Engineer: The target is the lichenan-specific enzyme IIB component of a bacterial phosphotransferase system: MKILLVCAGGMSTSLVMKKIRAAFGEDEADWSVNADSVENLEQIIDDYDVVLLGPQIGYKKNQLLEMAKEKNKPLDVINSMDYGMGNGINILKQIKKMINK

The starting design is an 82-residue minibinder: GEEEGFFSEEFIRESFLDTREAIRMLFRKKRSPERAAEKSREYIEGDYRFYRKNAAESLKPLVERLRRELLELLERLERAAQ

The predicted pose of the binder on its target:
Amino acid sequence: MKILLVCAGGMSTSLVMKKIRAAFGEDEADWSVNADSVENLEQIIDDYDVVLLGPQIGYKKNQLLEMAKEKNKPLDVINSMDYGMGNGINILKQIKKMINK
Amino acid sequence: GEEEGFFSEEFIRESFLDTREAIRMLFRKKRSPERAAEKSREYIEGDYRFYRKNAAESLKPLVERLRRELLELLERLERAAQ
């Protein structure tokens, strides 16, 4: 699974990415997490299996969701509490639910 | 923990730094300063609305100050692009 985190700049989500990676166990041994700017999302979304928006750009969800659904890519906003607390375990659970429709 | 907030001061500062880098990138890469400014304002207000709602009351003055700092940066970049 290739996970994409999306924010305005794509450069300072490093804490959340570290917490998600730290939650990886044996089942996620070949999974990856990358970050990028929402400005690039349409161009790169095909390279990823699941997309998470930072909550600060959560207002863009409806705009982006139709494009993501057309490309068959799950897209949602990271739970705000888990994001602020850096709860990588819960964020990983959210990702797994998104993948297992 | 932080009173009624799930976001530390450092976390909030990191979010606004990400937006700062987004603004600088938009003015470096966009050929239209007007479009770069429009998108920059959108990102600044996105941060502001999120943290005005979700940050602890004690941190809201910080959120106001960080928003103003980004708006001042945007004004400088707009003048430089003229």

Where do they meet?

Analyst: The binder's first helix meets the target's Ala8–Ser12 loop, its second helix lies by Glu39 and Pro55–Lys60, and its opening residues cover Met81–Met85. All structures and binding outcomes here are modeled, not measured. Each variant is compared with the template, the best design so far.

Engineer: What do M25D and F50I do? In the binder, Met25 grazes target Gly9, while Phe50 rests on target Pro55, Gln56 and Ser80.

Analyst: They are predicted to diminish binding sharply, and no reliable placement emerges. Losing the broad ring may be responsible, though the new charge could be too.

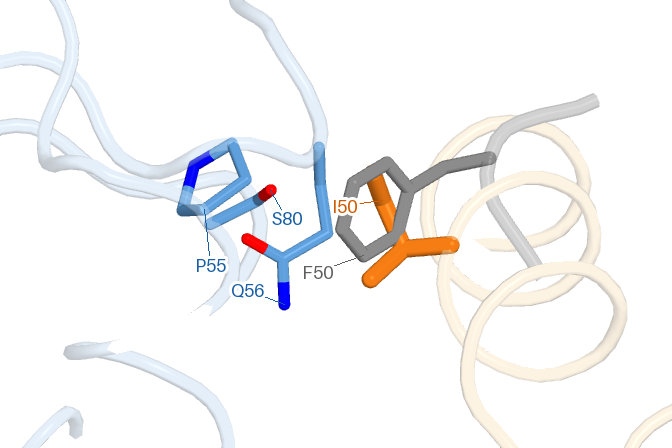
F50I beside target Pro55, Gln56 and Ser80, with the old side chain gray, the new one orange and target residues blue. Each close-up shows one of several predicted models, with close polar atoms joined by dashes; only those that persist from model to model count as bonds in the text.

Engineer: And E2P, F6Y and Y43H? Binder Glu2 has no lasting contact, Phe6 covers target Met81 and Met85, and Tyr43 touches target Ala8, Val38 and Ile57 and hydrogen-bonds to Glu39.

Analyst: This trio is predicted to boost binding and becomes the template. Pro2 stays free, Tyr6 keeps both methionines, and His43 retains Ala8 and the Glu39 bond. Binder Asp18 gains a bond to the target's Ala8 backbone, and binder Met25 reaches Glu39. The smaller histidine may let the helices settle, but its share is unknown.

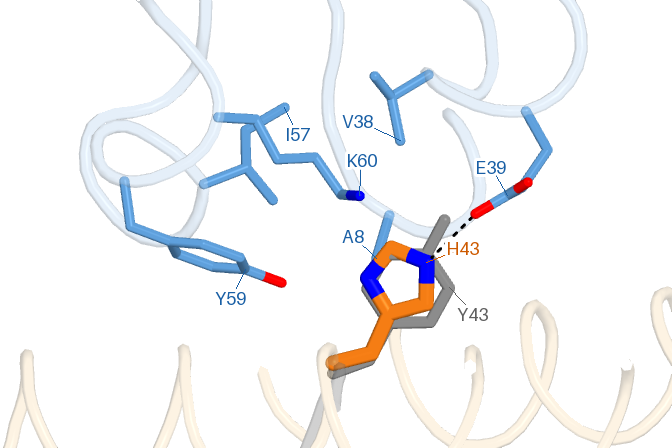
Y43H with target Ala8, Val38, Glu39, Ile57, Tyr59 and Lys60.

Engineer: What about F11Y with G46S? Binder Phe11 lies against target Tyr83 and Gly84; Gly46 just brushes target Gln56 and Tyr59.

Analyst: The pair is predicted to diminish binding greatly, leaving the binder's position uncertain. Either added hydroxyl might crowd a close fit.

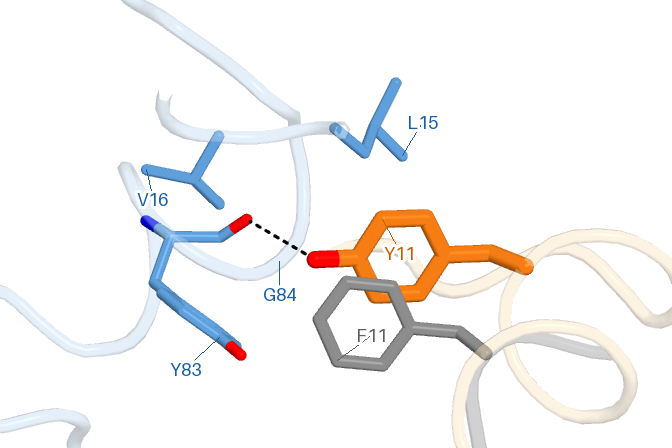
F11Y near target Leu15, Val16, Tyr83 and Gly84.

Engineer: How does T19V fare alone? Binder Thr19 scarcely reaches target Ala8.

Analyst: It is predicted to boost binding, so it joins the template. Valine's contact is equally faint, though binder Asp47 now meets target Gln56. Replacing a hydroxyl with a methyl may improve packing within the binder; the contacts explain little.

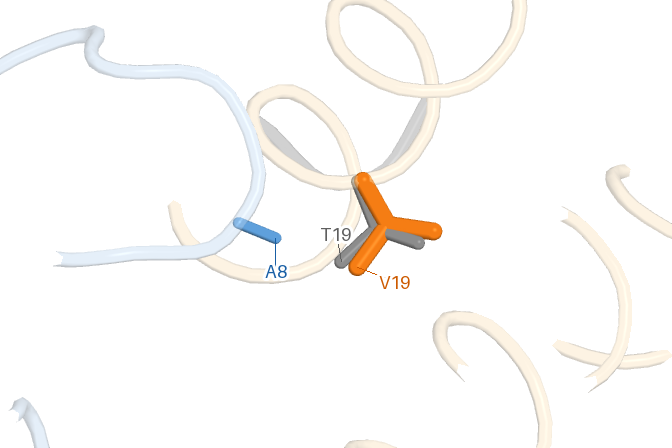
T19V next to target Ala8.

Engineer: Suppose V19M comes with M25Q? Binder Val19 skims target Ala8, and Met25 leans on target Ser37 and Glu39.

Analyst: Together they are predicted to diminish binding markedly. Met19 presses on Ala8, Gln25 loses contact, and binder Ser15, Asp18 and Ala22 each give up an interaction. The longer methionine may push the first helix away.

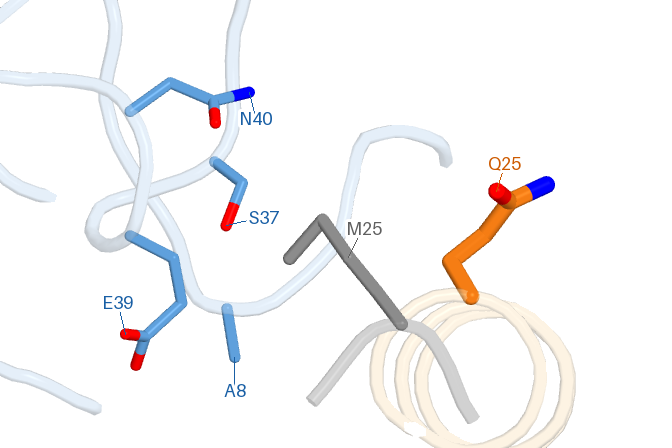
M25Q with target Ala8, Ser37, Glu39 and Asn40.

Engineer: What of F11Q, D18Q and Y51Q? Binder Phe11 covers target Tyr83 and Gly84, Asp18 bonds to the target's Ala8–Met11 backbone, and Tyr51 bonds to target Gln56.

Analyst: These are predicted to diminish binding. Gln11 bonds to Gly84 but leaves Tyr83, Gln18 touches Cys7 and keeps only a backbone-to-backbone bond with Gly9, and Gln51 hardly reaches Gln56. Each patch loses something, so the cost may be shared.

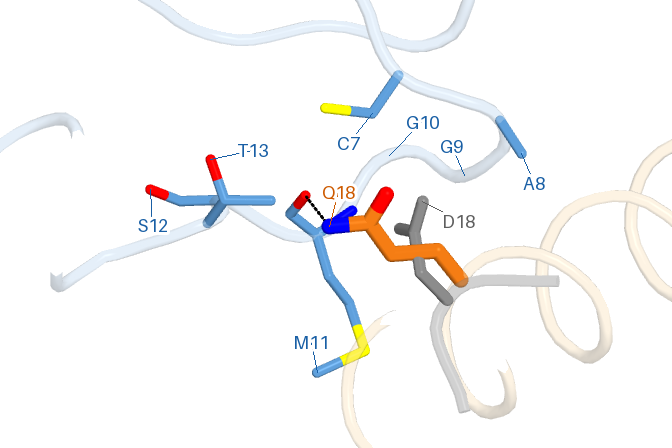
D18Q at the target stretch from Cys7 to Thr13.

Engineer: And F11Y with L26K? Binder Phe11 still sits on target Tyr83 and Gly84, and Leu26 touches target Glu39.

Analyst: This variant is predicted to diminish binding steeply, with no dependable docking. Tyr11 has now accompanied that result twice, suggesting its hydroxyl fits poorly, although lysine may contribute.

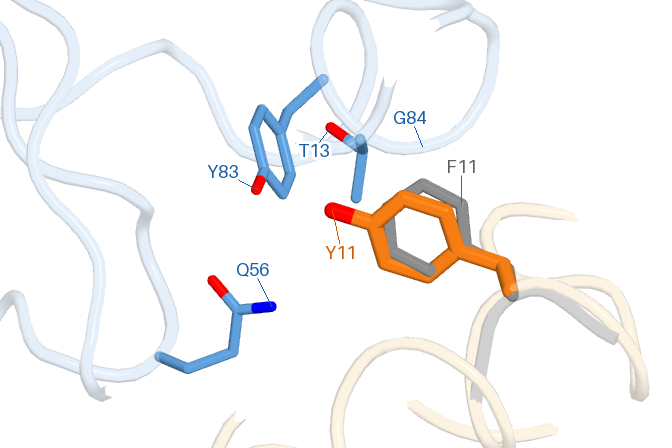
F11Y, overlaid on the earlier design's pose, with target Thr13, Gln56, Tyr83 and Gly84.

Engineer: What happens with P2L and F50Y? Binder Pro2 has no stable partner, and Phe50 contacts target Pro55, Gln56 and Ser80.

Analyst: They are predicted to diminish binding by a wide margin. Leu2 remains free. Tyr50 keeps Pro55 and Gln56, reaches Tyr83 and bonds to the Ser80 backbone, while binder Phe11 loses target Gly84. The hydroxyl may displace its neighbors despite finding a partner.

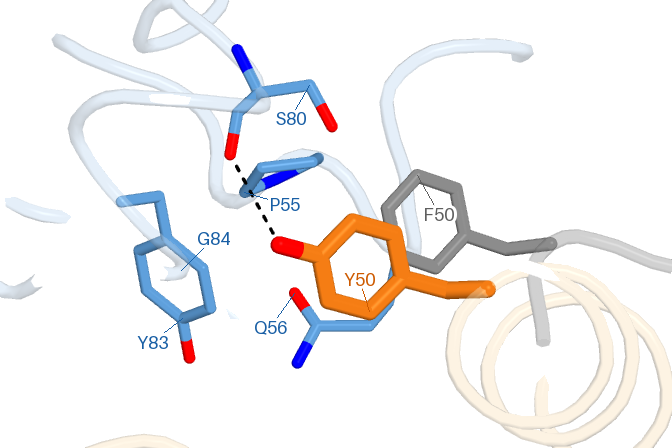
F50Y among target Pro55, Gln56, Ser80, Tyr83 and Gly84.

Engineer: How about F11L and L17A? Binder Phe11 meets target Tyr83 and Gly84, whereas Leu17 only grazes target Met11.

Analyst: The combination is predicted to boost binding, and both substitutions carry forward. Leu11 holds the same partners, and Ala17 has none. A compact nonpolar side chain may suit this patch better than a ring, though alanine could also help by favoring the helix.

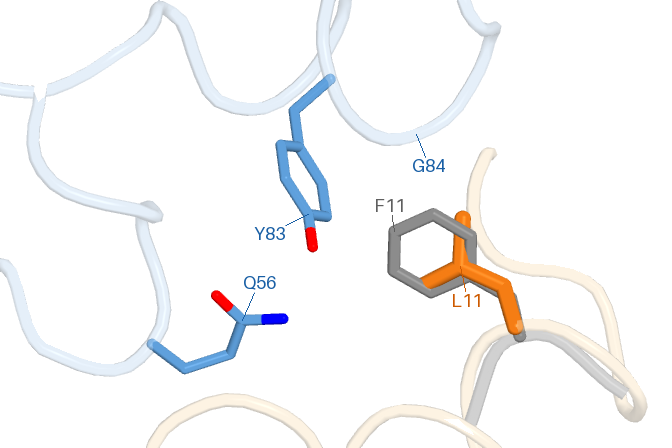
F11L with target Gln56, Tyr83 and Gly84.

Engineer: And F7G with E14L? Binder Phe7 rests on target Ser80 and Gly84; Glu14 brushes target Ser12.

Analyst: That is predicted to diminish binding severely. Leu14 settles against Ser12, but Gly7 loses contact, and binder Tyr6 shifts from target Met85 toward Ser80 and Gly84. Glycine probably leaves a gap and loosens the binder's loop.

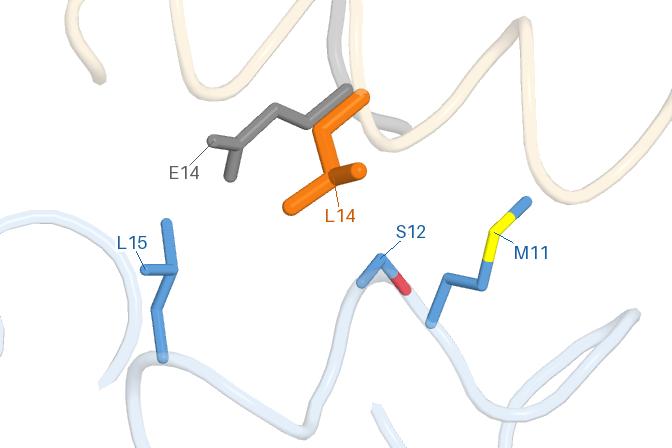
E14L near target Met11, Ser12 and Leu15.

Engineer: What do D18N and L26R give? Binder Asp18 now bonds along the target's Ala8–Ser12 backbone, and Leu26 lies against target Glu39.

Analyst: They are predicted to diminish binding heavily. Arg26 forms a salt bridge with Glu39 and bonds to Ala8, yet Asn18 loses the loop, and binder Ser15, Ala22 and Met25 shed contacts. A carboxylate likely suits the loop's backbone NH groups better than an amide, but arginine could also pry the helix off.

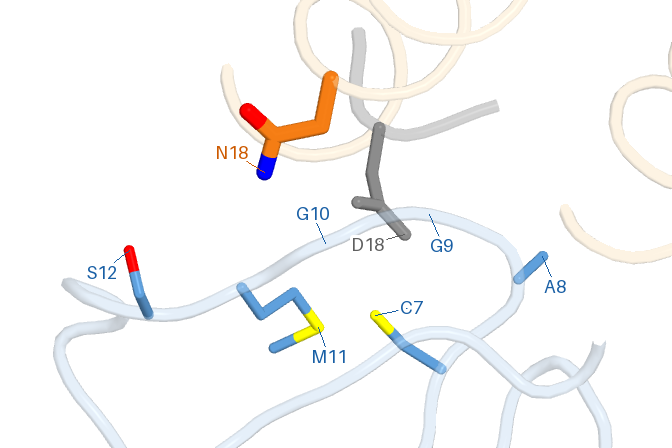
D18N at target Cys7 through Ser12.

Engineer: What about A22R and L26F, where binder Ala22 touches target Ala8 and Leu26 touches target Glu39?

Analyst: These are predicted to diminish binding substantially. Arg22 bonds to Ala8 and pairs with Glu39, which Phe26 also contacts. However, binder Asp18 loses its bonds to target Ala8, Gly9 and Gly10, suggesting that the added bulk lifts it from the loop.

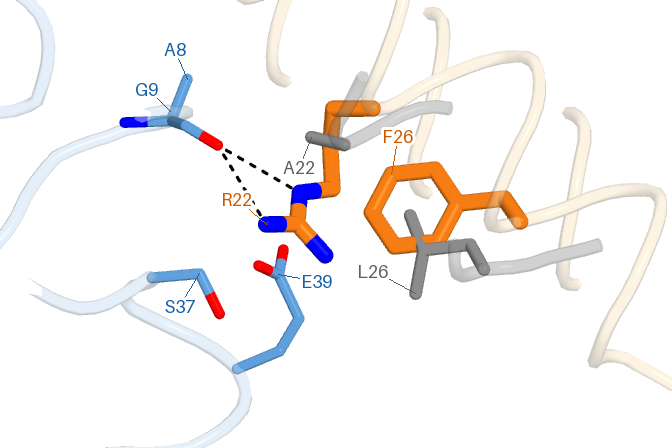
A22R and L26F with target Ala8, Gly9, Ser37 and Glu39.

Engineer: And Y6L with G46A? Binder Tyr6 covers target Met81 and Met85, while Gly46 skims target Gln56 and Tyr59.

Analyst: Predicted binding is about unchanged, so the template stays. Leu6 makes only faint contact, whereas Ala46 rests on Tyr59. The loss and gain may cancel.

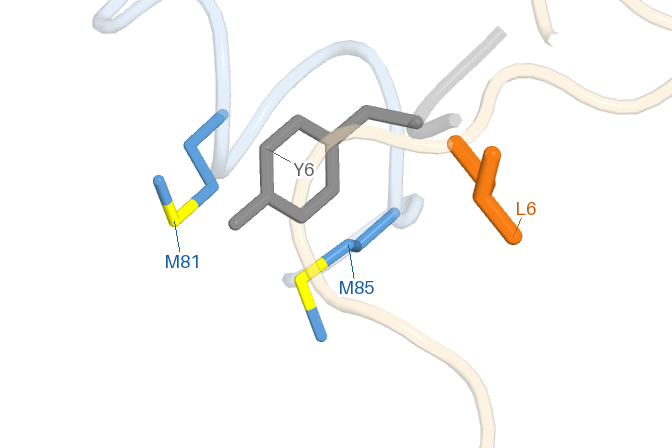
Y6L beside target Met81 and Met85.

Engineer: How do D18S and K39R compare? Binder Asp18 grips the target's Ala8–Ser12 loop, and binder Lys39 forms a salt bridge with target Glu39.

Analyst: Predicted binding holds roughly level, and neither is kept. Arg39 preserves the bridge, and Ser18 bonds to the Gly9 and Gly10 backbone. A small hydroxyl apparently can serve here, at least alongside Arg39, so negative charge is not essential.

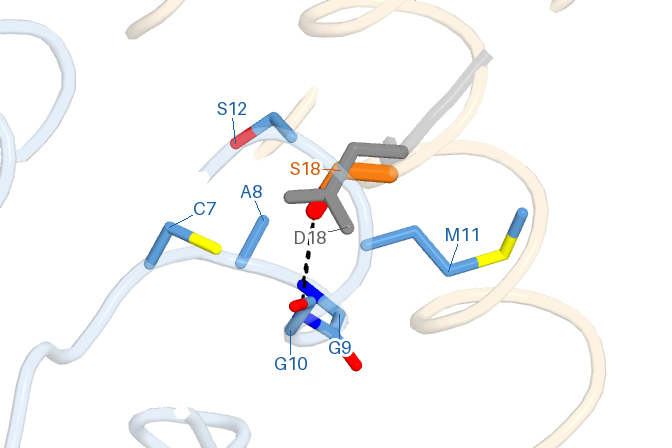
D18S along target Cys7 through Ser12.

Engineer: What does S15D do alone? Binder Ser15 hydrogen-bonds to target Gln56.

Analyst: It is predicted to leave binding much the same and is not adopted. Asp15 bonds to both Ser12 and Gln56, but binder Tyr51 loses its own Gln56 bond, perhaps offsetting the gain.

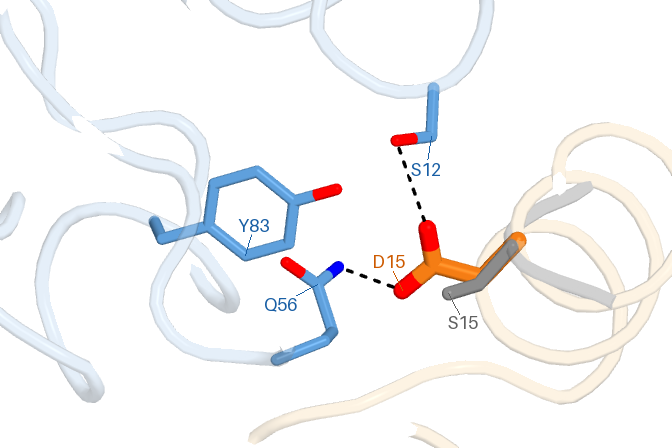
S15D with target Ser12, Gln56 and Tyr83.

Engineer: And K39E, at the binder lysine that pairs with target Glu39?

Analyst: This substitution is predicted to diminish binding. The salt bridge gives way to neighboring negative charges, which probably repel. With nothing else changed, the loss belongs to this position.

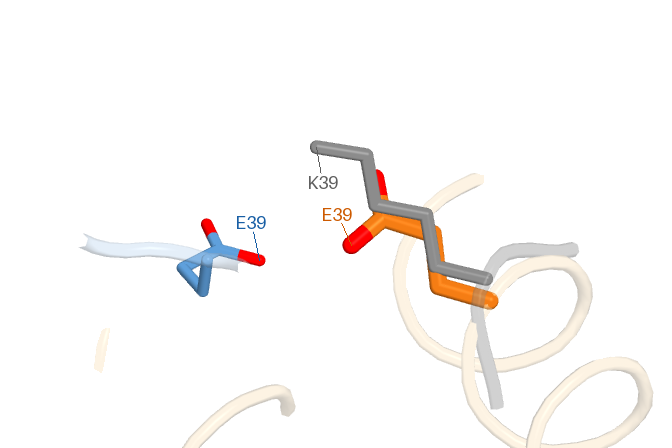
K39E facing target Glu39.

Engineer: What about E21R and K30E? Binder Glu21 touches target Met11, and Lys30, in a loop, has no lasting contact.

Analyst: The pair is predicted to boost binding and enters the template. Arg21 lies along Gly9 and Met11 and bonds to the Gly9 backbone. That plausibly outweighs Glu30 sitting near the like-charged target Glu39, though neither substitution is isolated.

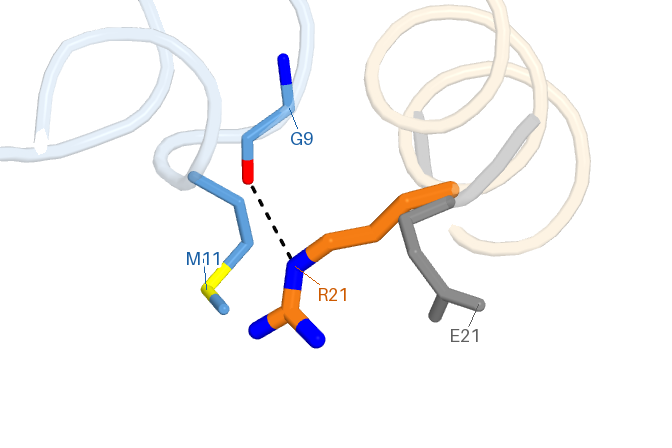
E21R with target Gly9 and Met11.

Engineer: And E14N with F50S? Binder Glu14 grazes target Ser12, and Phe50 rests on target Pro55, Gln56 and Ser80.

Analyst: They are predicted to diminish binding drastically, with no trustworthy placement. Serine cannot fill the ring's space, a likely cause, though the other variant changing binder Glu14 also fares poorly.

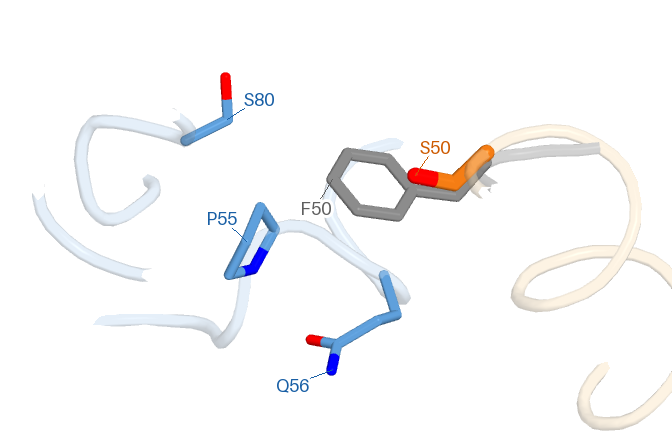
F50S, overlaid on the earlier design's pose, with target Pro55, Gln56 and Ser80.

Engineer: Which design is best overall?

Analyst: The one carrying E2P, F6Y, F11L, L17A, T19V, E21R, K30E and Y43H. It is predicted to bind far better than the start, with a confidently modeled interface.

Its sequence is: GPEEGYFSEELIRESFADVRRAIRMLFRKERSPERAAEKSREHIEGDYRFYRKNAAESLKPLVERLRRELLELLERLERAAQ

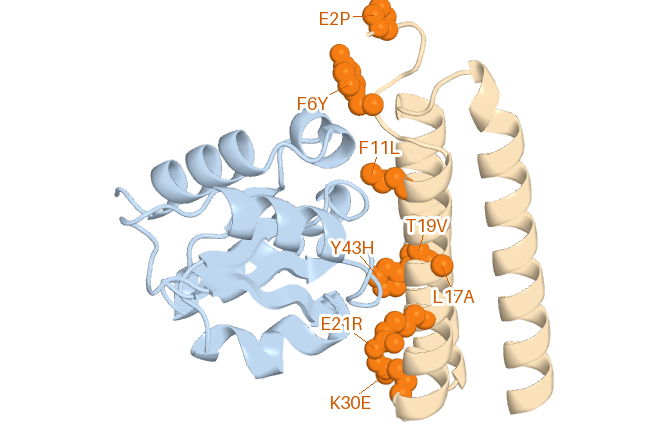
The whole final complex, with the target pale blue, the binder pale orange and side chains that differ from the start as orange spheres.

Engineer: So what does this target want from a binder?

Analyst: At the target's Ala8–Ser12 loop, the predictions favor a short hydrogen-bonding side chain at binder position 18, aspartate or possibly serine, with Arg21 alongside and compact Val19 and Ala22 nearby. Around target Glu39, they favor a positive residue at binder position 39, with His43, Met25 and Leu26. Across target Pro55, Gln56 and Ser80–Met85, they favor nonpolar cover from binder Phe50, Phe7 and Leu11, with Ser15 and Tyr51 bonding to Gln56.

They disfavor glutamate at binder position 39. Less certainly, since these substitutions come in combinations, they disfavor replacing Phe50 or Phe7, tyrosine at 11, amides at 18, and larger side chains at 19, 22 or 26. A new salt bridge appears to be a poor trade for losing hold of the target's loop.